A methionine on one of the target's helices lies at the center of this site, and the starting nanobody gathers aromatic side chains around it. The target is a bacterial PIN domain ribonuclease of the VapC toxin family. The structures described here, like the effect of each sequence change, are computed rather than measured.

Target sequence: MILYMDTSALVKRYFEEEMAQDTVKKCREADLMATSCVAYAEALSAIYRKAREESINSGTLSMLVDTLEAEWDGFFRIPVNDSLNSIIKTLGANYPLRGFDSIHLASALLLQSRVSEQVVFACFDEKLVSAASSEGLKIFPQH

Starting nanobody, numbered sequentially along the chain and not by an antibody scheme: QVQLQESGGGLVQAGGSLRLSCAASGNTSNILFMGWYRQAPGKEREFVAAIHLYGSPYYADSVKGRFTISRDNAKNTVYLQMNSLKPEDTAVYYCASVLSGYWGQGTQVTVSS

The two are predicted to dock like this:
């Protein structure tokens, strides 16, 4: 299966929050980890915000940034371009999604339309999960 | 609640080696990075090394090439192999869940010239 991670799921690889180890274990089960190109900026901003809020040691901050950088090349990254626009338009008509949430869901749906493997949508935002489930994607975490 | 228990500190001559261990117990489900920090007298605590769950290790520049961090996830245990020890490595070494704020009691490492 292919694991598509929005930013709420992607940061579970780097932040020690609820479901962090479960998310990493799900990543190991996947044949491919996928995300949107916007996730780099979102995750990096979240790392620097956490560092400021928690007064994280500079060595620890460097470790987090370098871990994201080293792993980023291994993700299958869906570009943000006009190929998503028709999907985003349909999602906007049907669901009350923020712009970046629409990009993530549209990217996962585009990926699913182009591969025979099951795409699992990993996300921890209730509204985005509900929209993804309604579009027929399998969800992580379940229940 | 997570408890971290260090072992393996001691006195060693310069050029020598020590192996530190850290066993984690309790609810470790949120922990991704286990690592080591050290604090010499009169200095701030500094990062030494960390290892991601199933991931690659990361090292401070001052120890790169001399120290090796490893992890046994079945035992919830992290190891620090310290080779080519120098007097400036003398410190209390703390095991930590790097971002969750759990700390061990510390173990003294003393490197004599």
């Amino acid at each position: 299966m292919i694991l598509y991670m929005d930013t709420s799921a992607l940061v579970k690889r780097y932040f020690e929050e609820e479901m962090a180890q479960d998310t990493v274990k799900k990543c190991r089960e996947a044949d491919l980890m996928a995300t949107s190109c916007v996730a780099y900026a979102e995750a990096l901003s979240a790392i620097y915000r956490k560092a400021r809020e928690e007064s994280i040691n500079s060595g620890t901050l460097s470790m987090l940034v370098d871990t994201l950088e080293a792993e980023w090349d291994g993700f299958f990254r869906i570009p943000v371009n006009d190929s998503l626009n028709s999907i985003i338009k349909t999602l906007g008509a049907n669901y009350p999604l923020r712009g970046f949430d629409s990009i993530h869901l549209a990217s996962a749906l585009l990926l699913q339309s182009r591969v025979s493997e099951q795409v699992v949508f990993a996300c921890f935002d209730e509204k985005l999960v509900s929209a993804a489930s309604s579009e027929g994607l399998k969800i992580f975490p379940q229940h | 609640q997570v408890q971290l228990q260090e072992s393996g500190g001691g006195l060693v001559q310069a050029g020598g080696s020590l192996r530190l261990s850290c066993a984690a117990s309790g609810n470790t489900s949120n922990i991704l990075f286990m690592g080591w920090y050290r604090q010499a007298p009169g200095k701030e605590r500094e990062f030494v090394a960390a290892i991601h769950l199933y991931g690659s290790p990361y090292y401070a520049d001052s120890v790169k090439g001399r120290f090796t961090i490893s992890r046994d996830n079945a035992k919830n245990t992290v190891y620090l192999q310290m080779n080519s020890l120098k007097p400036e490595d003398t410190a209390v070494y703390y095991c930590a869940s790097v971002l969750s704020g759990y700390w061990g009691q510390g173990t003294q490492v003393t490197v004599s010239s």

That methionine, Met63, is met by the binder's Phe33, Phe47, Ala50 and Tyr58. On a second target helix, Gln21 forms hydrogen bonds with the CDR1 backbone, while Val24 and Arg28 lie against CDR2. The backbones of CDR1 and CDR3 both reach Glu16, in an acidic target loop. Each step is compared with the template, the best design up to that point, beginning with the starting nanobody.

The first step changes Ser29 to Asp in CDR1, and predicted binding is essentially unchanged. Serine only grazes the target's Gln21, whereas aspartate forms a hydrogen bond to it through the backbone, and the binder's Tyr54 picks up the target's Lys25. A backbone bond makes no use of the new carboxylate, which may explain the indifference. Ser29 stays.

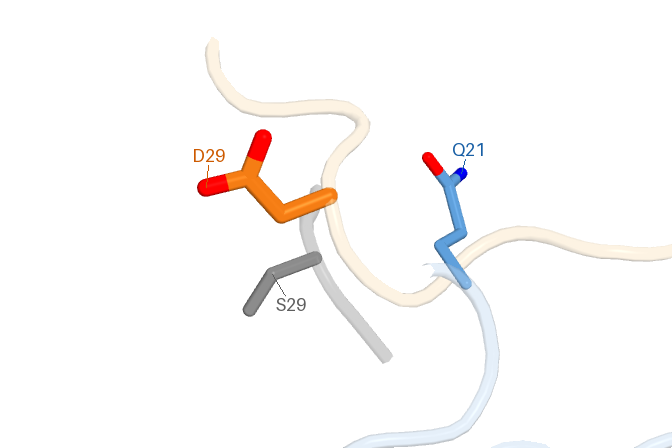
Ser29 to Asp beside Gln21, with the old side chain in gray, the new one in orange and the target's residues in blue. Only one of the repeated predictions is pictured each time, with dashes for its possible hydrogen bonds; some don't hold up in repeat predictions, and the text doesn't count them.

Changing Leu53 to Met in CDR2 ranks about level with the template. Leucine rests on the target's Gln21 and Val24, and methionine keeps only Gln21. A flexible hydrophobic side chain of similar size seems an adequate stand-in, but it offers no gain and is not adopted.

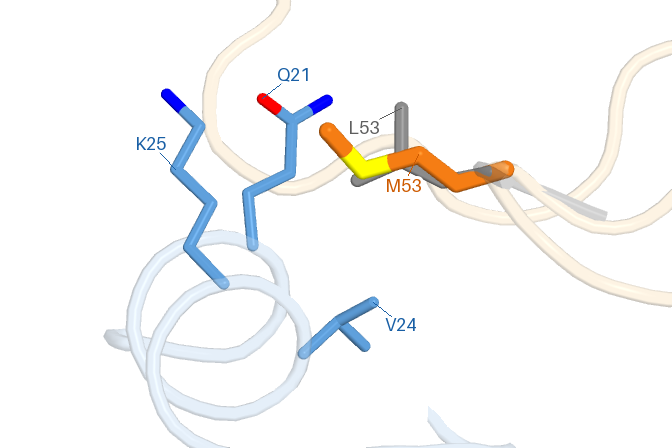
Leu53 to Met, with the target's Gln21, Val24 and Lys25.

With Leu53 to Ser, the predicted effect is strongly negative. The variant cannot be placed reliably on the target, so there are no new contacts to read. Taken with methionine, this suggests that the position needs nonpolar bulk against the Gln21 helix, which a small hydroxyl side chain cannot supply.

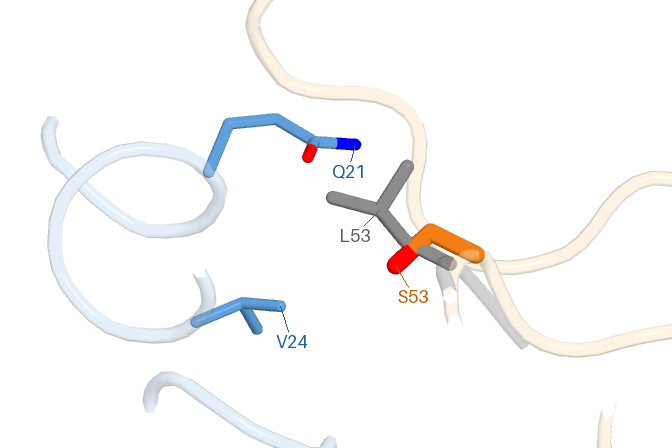
Leu53 to Ser, with the target's Gln21 and Val24.

The next step combines Ser29 to Gly, Asn30 to Ser and Tyr54 to Leu, and is computed to be unfavorable. In the template, Asn30 lies against the target's Glu17, and Tyr54 spans its Val24 and Arg28. All three replacements are smaller, but the variant has no dependable pose and the loss cannot be assigned to any one of them. None is kept.

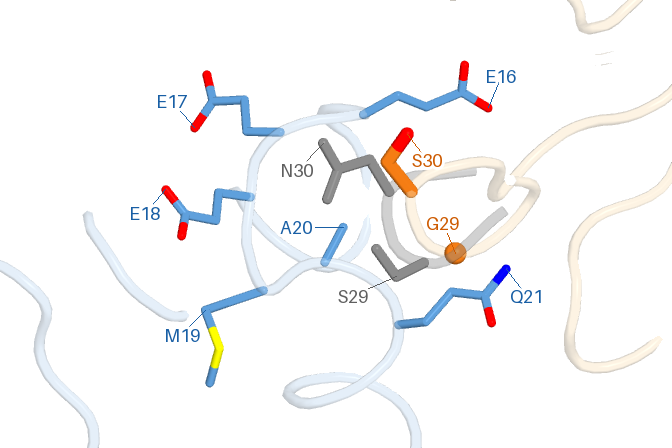
Asn30 to Ser and Ser29 to Gly, with the target's stretch from Glu16 to Gln21.

Leu32 to Val, His52 to Phe and Ser100 to Lys, one in each CDR, together rank far higher. Valine keeps leucine's contacts with the target's Tyr14, Ala20 and Gln21 but lets go of Arg13 and Glu16. Histidine had touched the target's Val24 and hydrogen-bonded to its Arg13 backbone; phenylalanine instead settles against Tyr14, Met63 and Thr67, a largely nonpolar surface suited to its ring. Lysine retains the backbone bond to the target's Glu16 and trades serine's side-chain bond for one to that residue's backbone, packing along it and bringing positive charge to the acidic loop.

Nearby, the binder's Ser97 gains a hydrogen bond to Glu16 as Phe33 loses one, and Leu99 reaches the target's Phe15 and Lys50. Better packing and charge complementarity are both plausible causes, but no substitution is isolated. All three enter the template.

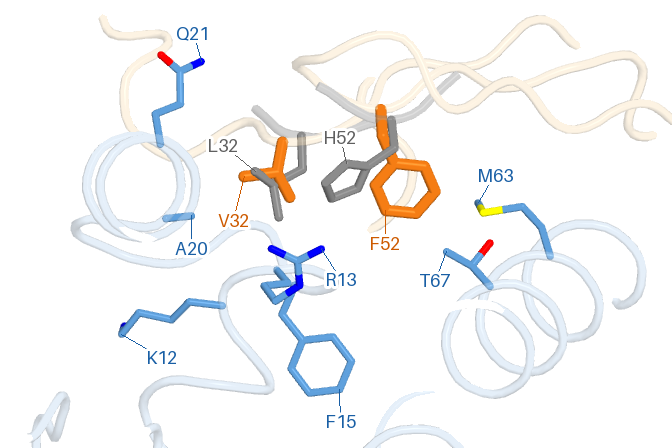
Leu32 to Val and His52 to Phe, with target residues including Arg13, Ala20, Gln21, Met63 and Thr67.

Phe33 to Leu, in CDR1, is predicted to destabilize the complex severely. The template's ring lies on the target's Met63, and the leucine variant finds no convincing placement. Methionine packs well against aromatic faces, so hydrophobicity alone is probably not enough here. Phe33 is retained.

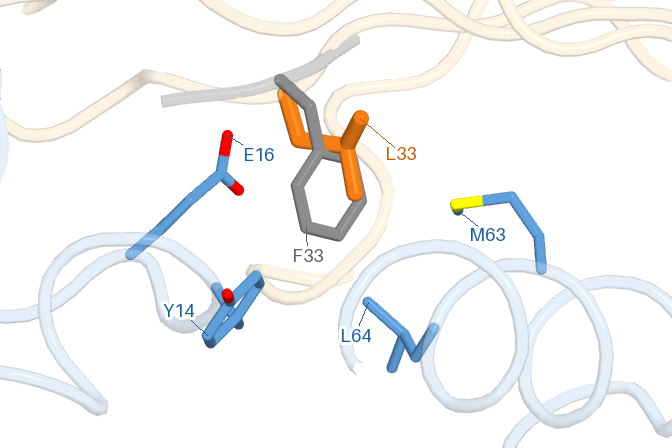
Phe33 to Leu, with the target's Tyr14, Glu16, Met63 and Leu64.

Changing Ile31 to Thr ranks far lower. Threonine preserves the CDR1 backbone bond to the target's Gln21 and adds one from its hydroxyl. The backbones of the binder's Val32 and Phe33 also bond to the target's Glu16, while Phe52 slips off Met63. These contacts do not readily explain so large a drop, and they show that extra hydrogen bonds need not make a better design.

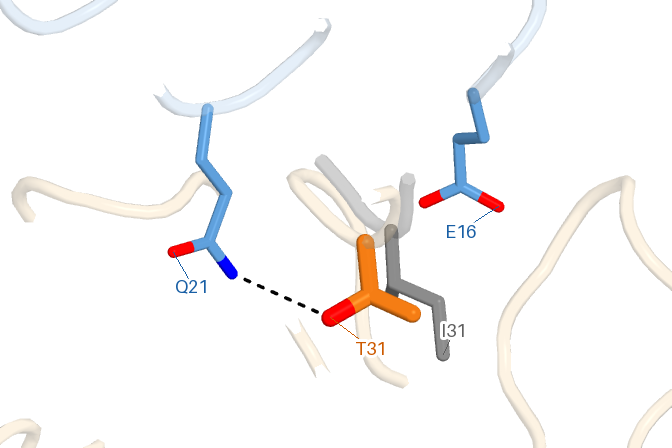
Ile31 to Thr, with the target's Glu16 and Gln21.

For Thr28 to Ile, Phe33 to Asp and Ser97 to Arg together, predicted binding is sharply reduced. The original residues supply a backbone bond to the target's Gln21, the ring on Met63 and a hydrogen bond to Glu16, respectively. No trustworthy pose emerges. Replacing that ring with a carboxylate is a likely liability given the leucine result, though the other substitutions may contribute. The template stands.

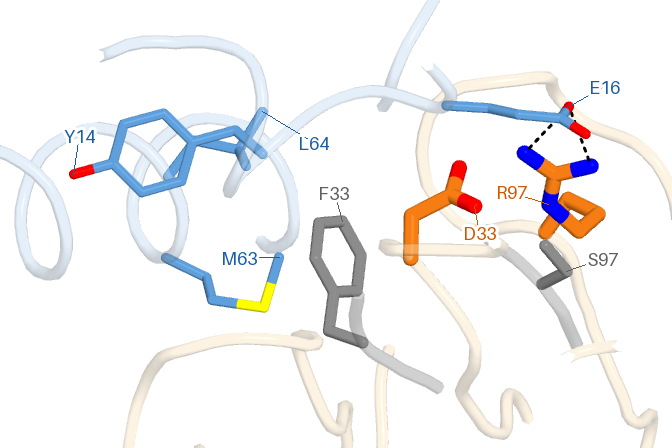
Phe33 to Asp and Ser97 to Arg, with the target's Tyr14, Glu16, Met63 and Leu64.

Ile31 to Lys is computed to be highly unfavorable, and the variant's position on the target is uncertain. Isoleucine engages the target's Gln21 only through its backbone, yet neither a small polar nor a long charged residue replaces it. One inference is that its hydrophobic side chain holds CDR1 in shape, and it stays in the template.

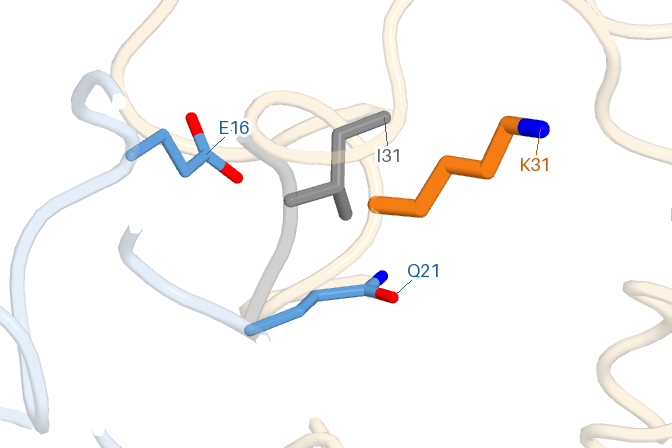
Ile31 to Lys, with the variant laid onto the template's pose beside the target's Glu16 and Gln21.

With Phe33 to Tyr, the predicted effect is positive. The ring stays on the target's Met63, and the added hydroxyl shows no hydrogen bond of its own. Its neighbors rearrange: the binder's Phe52 moves from Met63 and Thr67 to Val24, Val98 gains Met63, and Lys100 loses its bond to the Glu16 backbone. The result fits a need for an aromatic ring, though the contacts do not show why tyrosine outdoes phenylalanine. Tyr33 is carried forward.

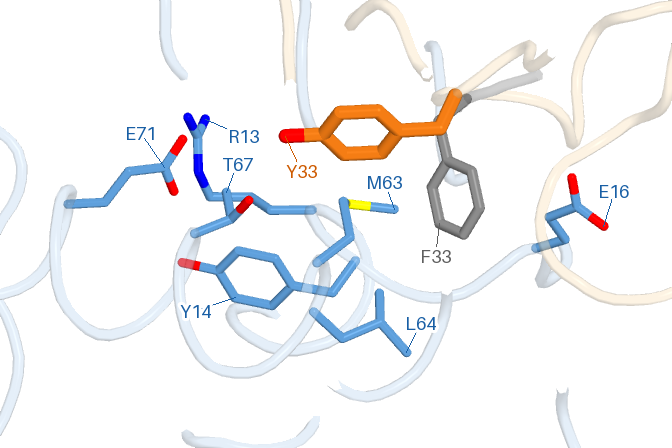
Phe33 to Tyr, with target residues including Tyr14, Glu16, Met63, Leu64 and Thr67.

Asn30 to Gly ranks below the template. Asparagine packs against the target's Glu17, whereas glycine merely brushes Glu16, Glu17 and Ala20. Removing the side chain gives up that packing and may also loosen CDR1, so Asn30 remains.

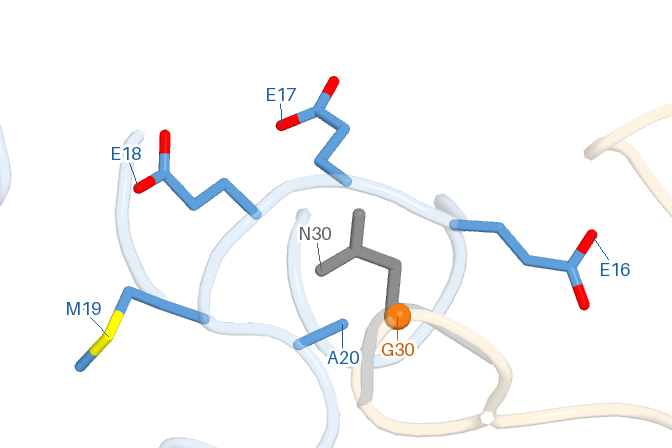
Asn30 to Gly, with the target's stretch from Glu16 to Ala20.

Tyr33 to Leu, Leu53 to Ile and Tyr54 to Gln are jointly predicted to destabilize the complex greatly. The step removes the ring on the target's Met63, reshapes the residue on Gln21 and removes the ring across Val24 and Arg28, leaving no credible pose. Leucine at 33 was already costly alone in an earlier template, so little can be learned about the other two. All are discarded.

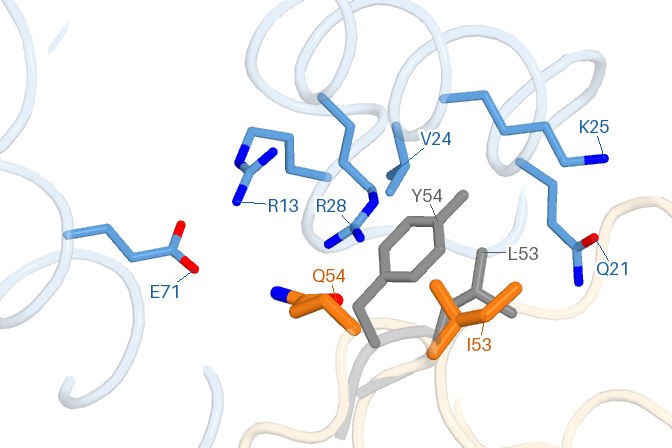
Tyr54 to Gln and Leu53 to Ile, with the variant laid onto the template's pose near the target's Gln21, Val24, Lys25 and Arg28.

When Tyr54 is changed to Ile, predicted binding is greatly reduced, and the variant is not placed with any confidence. A flat tyrosine ring can cover the target's Val24 while lying along Arg28. A shorter, branched side chain is just as nonpolar but probably cannot do both. Tyr54 is kept.

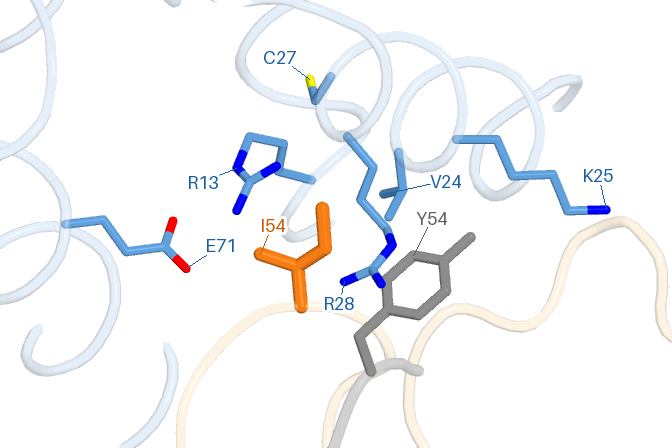
Tyr54 to Ile, with the variant laid onto the template's pose near the target's Arg13, Val24, Lys25 and Arg28.

A step within CDR2 makes Ala50 to Pro, Phe52 to Gln and Tyr58 to Gly, and ranks far lower. In the template, Ala50 and Tyr58 touch the target's Met63, Tyr58 also bonds to Asp66, and Phe52 lies on Val24. The variant has no reliable pose. Losing the rings or distorting the strands with proline and glycine could each be responsible, and none of the three is adopted.

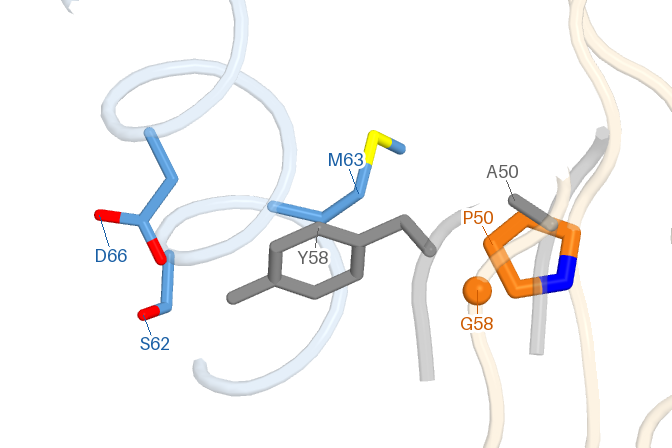
Tyr58 to Gly and Ala50 to Pro, with the target's Ser62, Met63 and Asp66.

Tyr54 to Gln on its own has a strongly negative predicted effect. Glutamine leaves the target's Val24 and Arg28 to pack against Arg13 and hydrogen-bond to Glu71. The binder shifts as well: Val32 and Phe52 reach the target's Tyr14, while framework residues Tyr37 and Arg45 lose its Asn57. As with isoleucine, the ring appears hard to replace, and a new polar bond does not compensate. The template is unchanged.

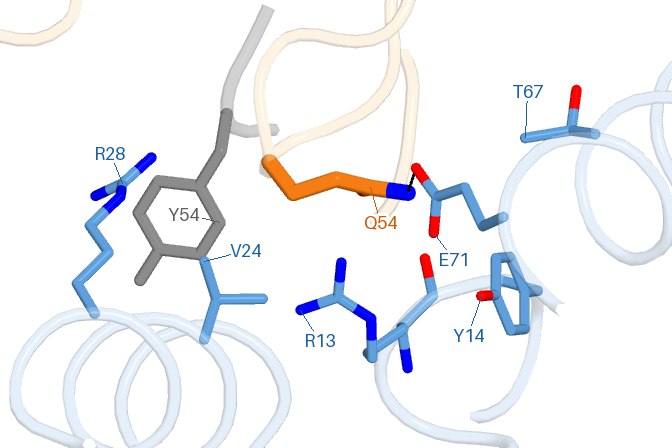
Tyr54 to Gln, with the old binder laid onto the new pose near the target's Arg13, Val24, Arg28 and Glu71.

Val98 to Ile, in CDR3, is computed to be favorable. Valine touches the target's Met63 and makes a backbone bond to Glu16. Isoleucine loses that bond but packs on both Thr60 and Met63. Its extra methylene probably fills space along this helix while preserving the branched shape, and Ile98 joins the template.

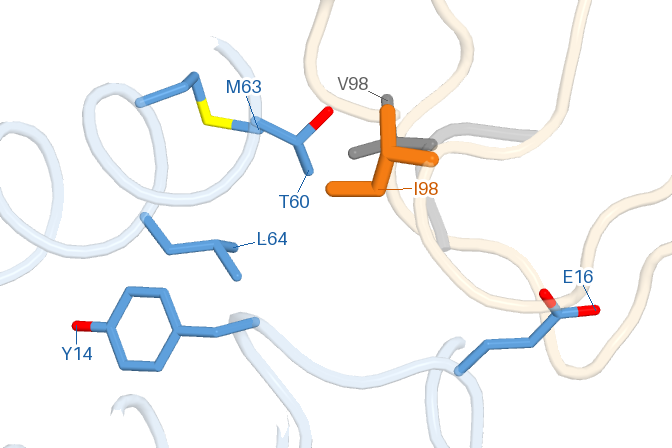
Val98 to Ile, with the target's Tyr14, Glu16, Thr60, Met63 and Leu64.

Tyr58 to Glu, in CDR2, is predicted to destabilize the complex markedly, with no well-supported pose. Tyrosine packs against the target's Met63 and Asp66 and hydrogen-bonds to the latter. Glutamate removes both ring and hydroxyl and would bring a negative charge toward the aspartate. It is not kept.

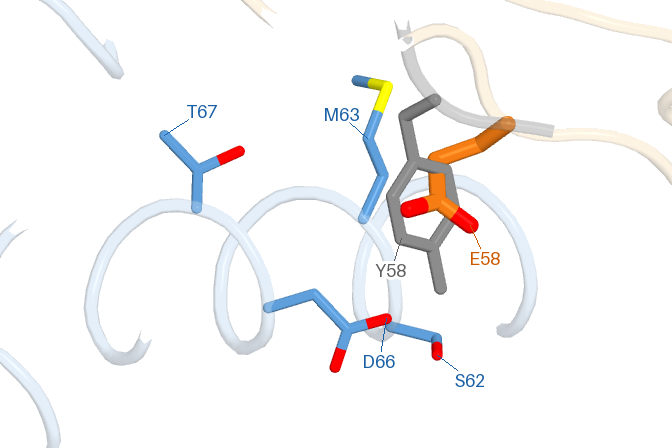
Tyr58 to Glu, with the target's Ser62, Met63, Asp66 and Thr67.

Tyr58 to Phe also ranks far lower and yields no dependable placement. Only the hydroxyl is removed, so the ring by itself is evidently insufficient. The likeliest reading, consistent with glutamate and glycine here, is that the hydrogen bond to the target's Asp66 matters. Tyr58 stays.

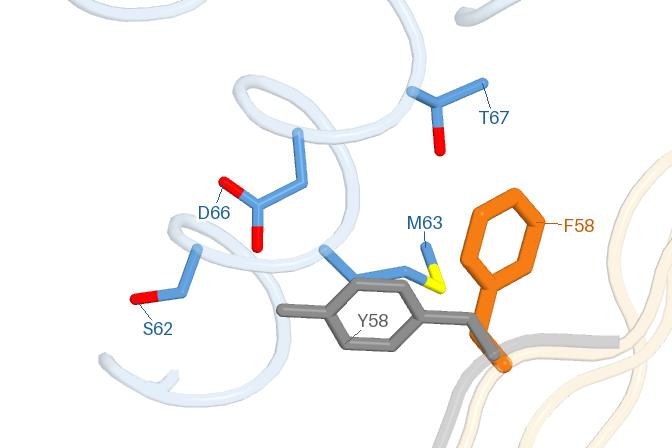
Tyr58 to Phe, with the target's Ser62, Met63, Asp66 and Thr67.

The best design overall carries Leu32 to Val, Phe33 to Tyr, His52 to Phe, Val98 to Ile and Ser100 to Lys. It ranks far above the starting nanobody, and its interface is predicted with confidence.

Final sequence: QVQLQESGGGLVQAGGSLRLSCAASGNTSNIVYMGWYRQAPGKEREFVAAIFLYGSPYYADSVKGRFTISRDNAKNTVYLQMNSLKPEDTAVYYCASILKGYWGQGTQVTVSS

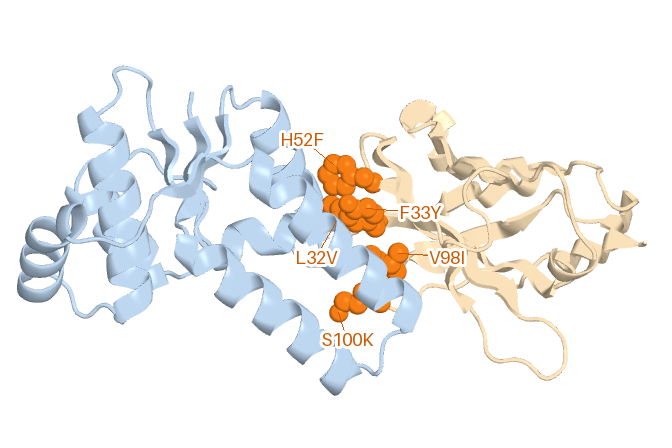
The whole final complex, with the target in pale blue, the binder in pale orange and the side chains that differ from the start as orange spheres.

The predictions favor a binder that encloses the target's Met63, with an aromatic ring at 33, preferably tyrosine, isoleucine at 98, and Phe47 and Ala50 alongside. They favor tyrosine at 58, whose hydroxyl reaches the target's Asp66, and tyrosine at 54, across its Val24 and Arg28. Position 53 suits leucine or methionine against the target's Gln21, which also bonds to the CDR1 backbone. In that loop Ile31 and Asn30 are worth keeping, while position 29 tolerates aspartate. Val32, Phe52 and Lys100 are supported as a set, the first two on the Gln21 helix and the lysine beside Ser97 at the target's Glu16.

The predictions disfavor nonaromatic residues at binder positions 33 and 54, loss of the hydroxyl at 58, serine at 53, glycine at 30, and polar or charged residues at 31. They give no support to trading hydrophobic or aromatic side chains for extra hydrogen bonds at this site.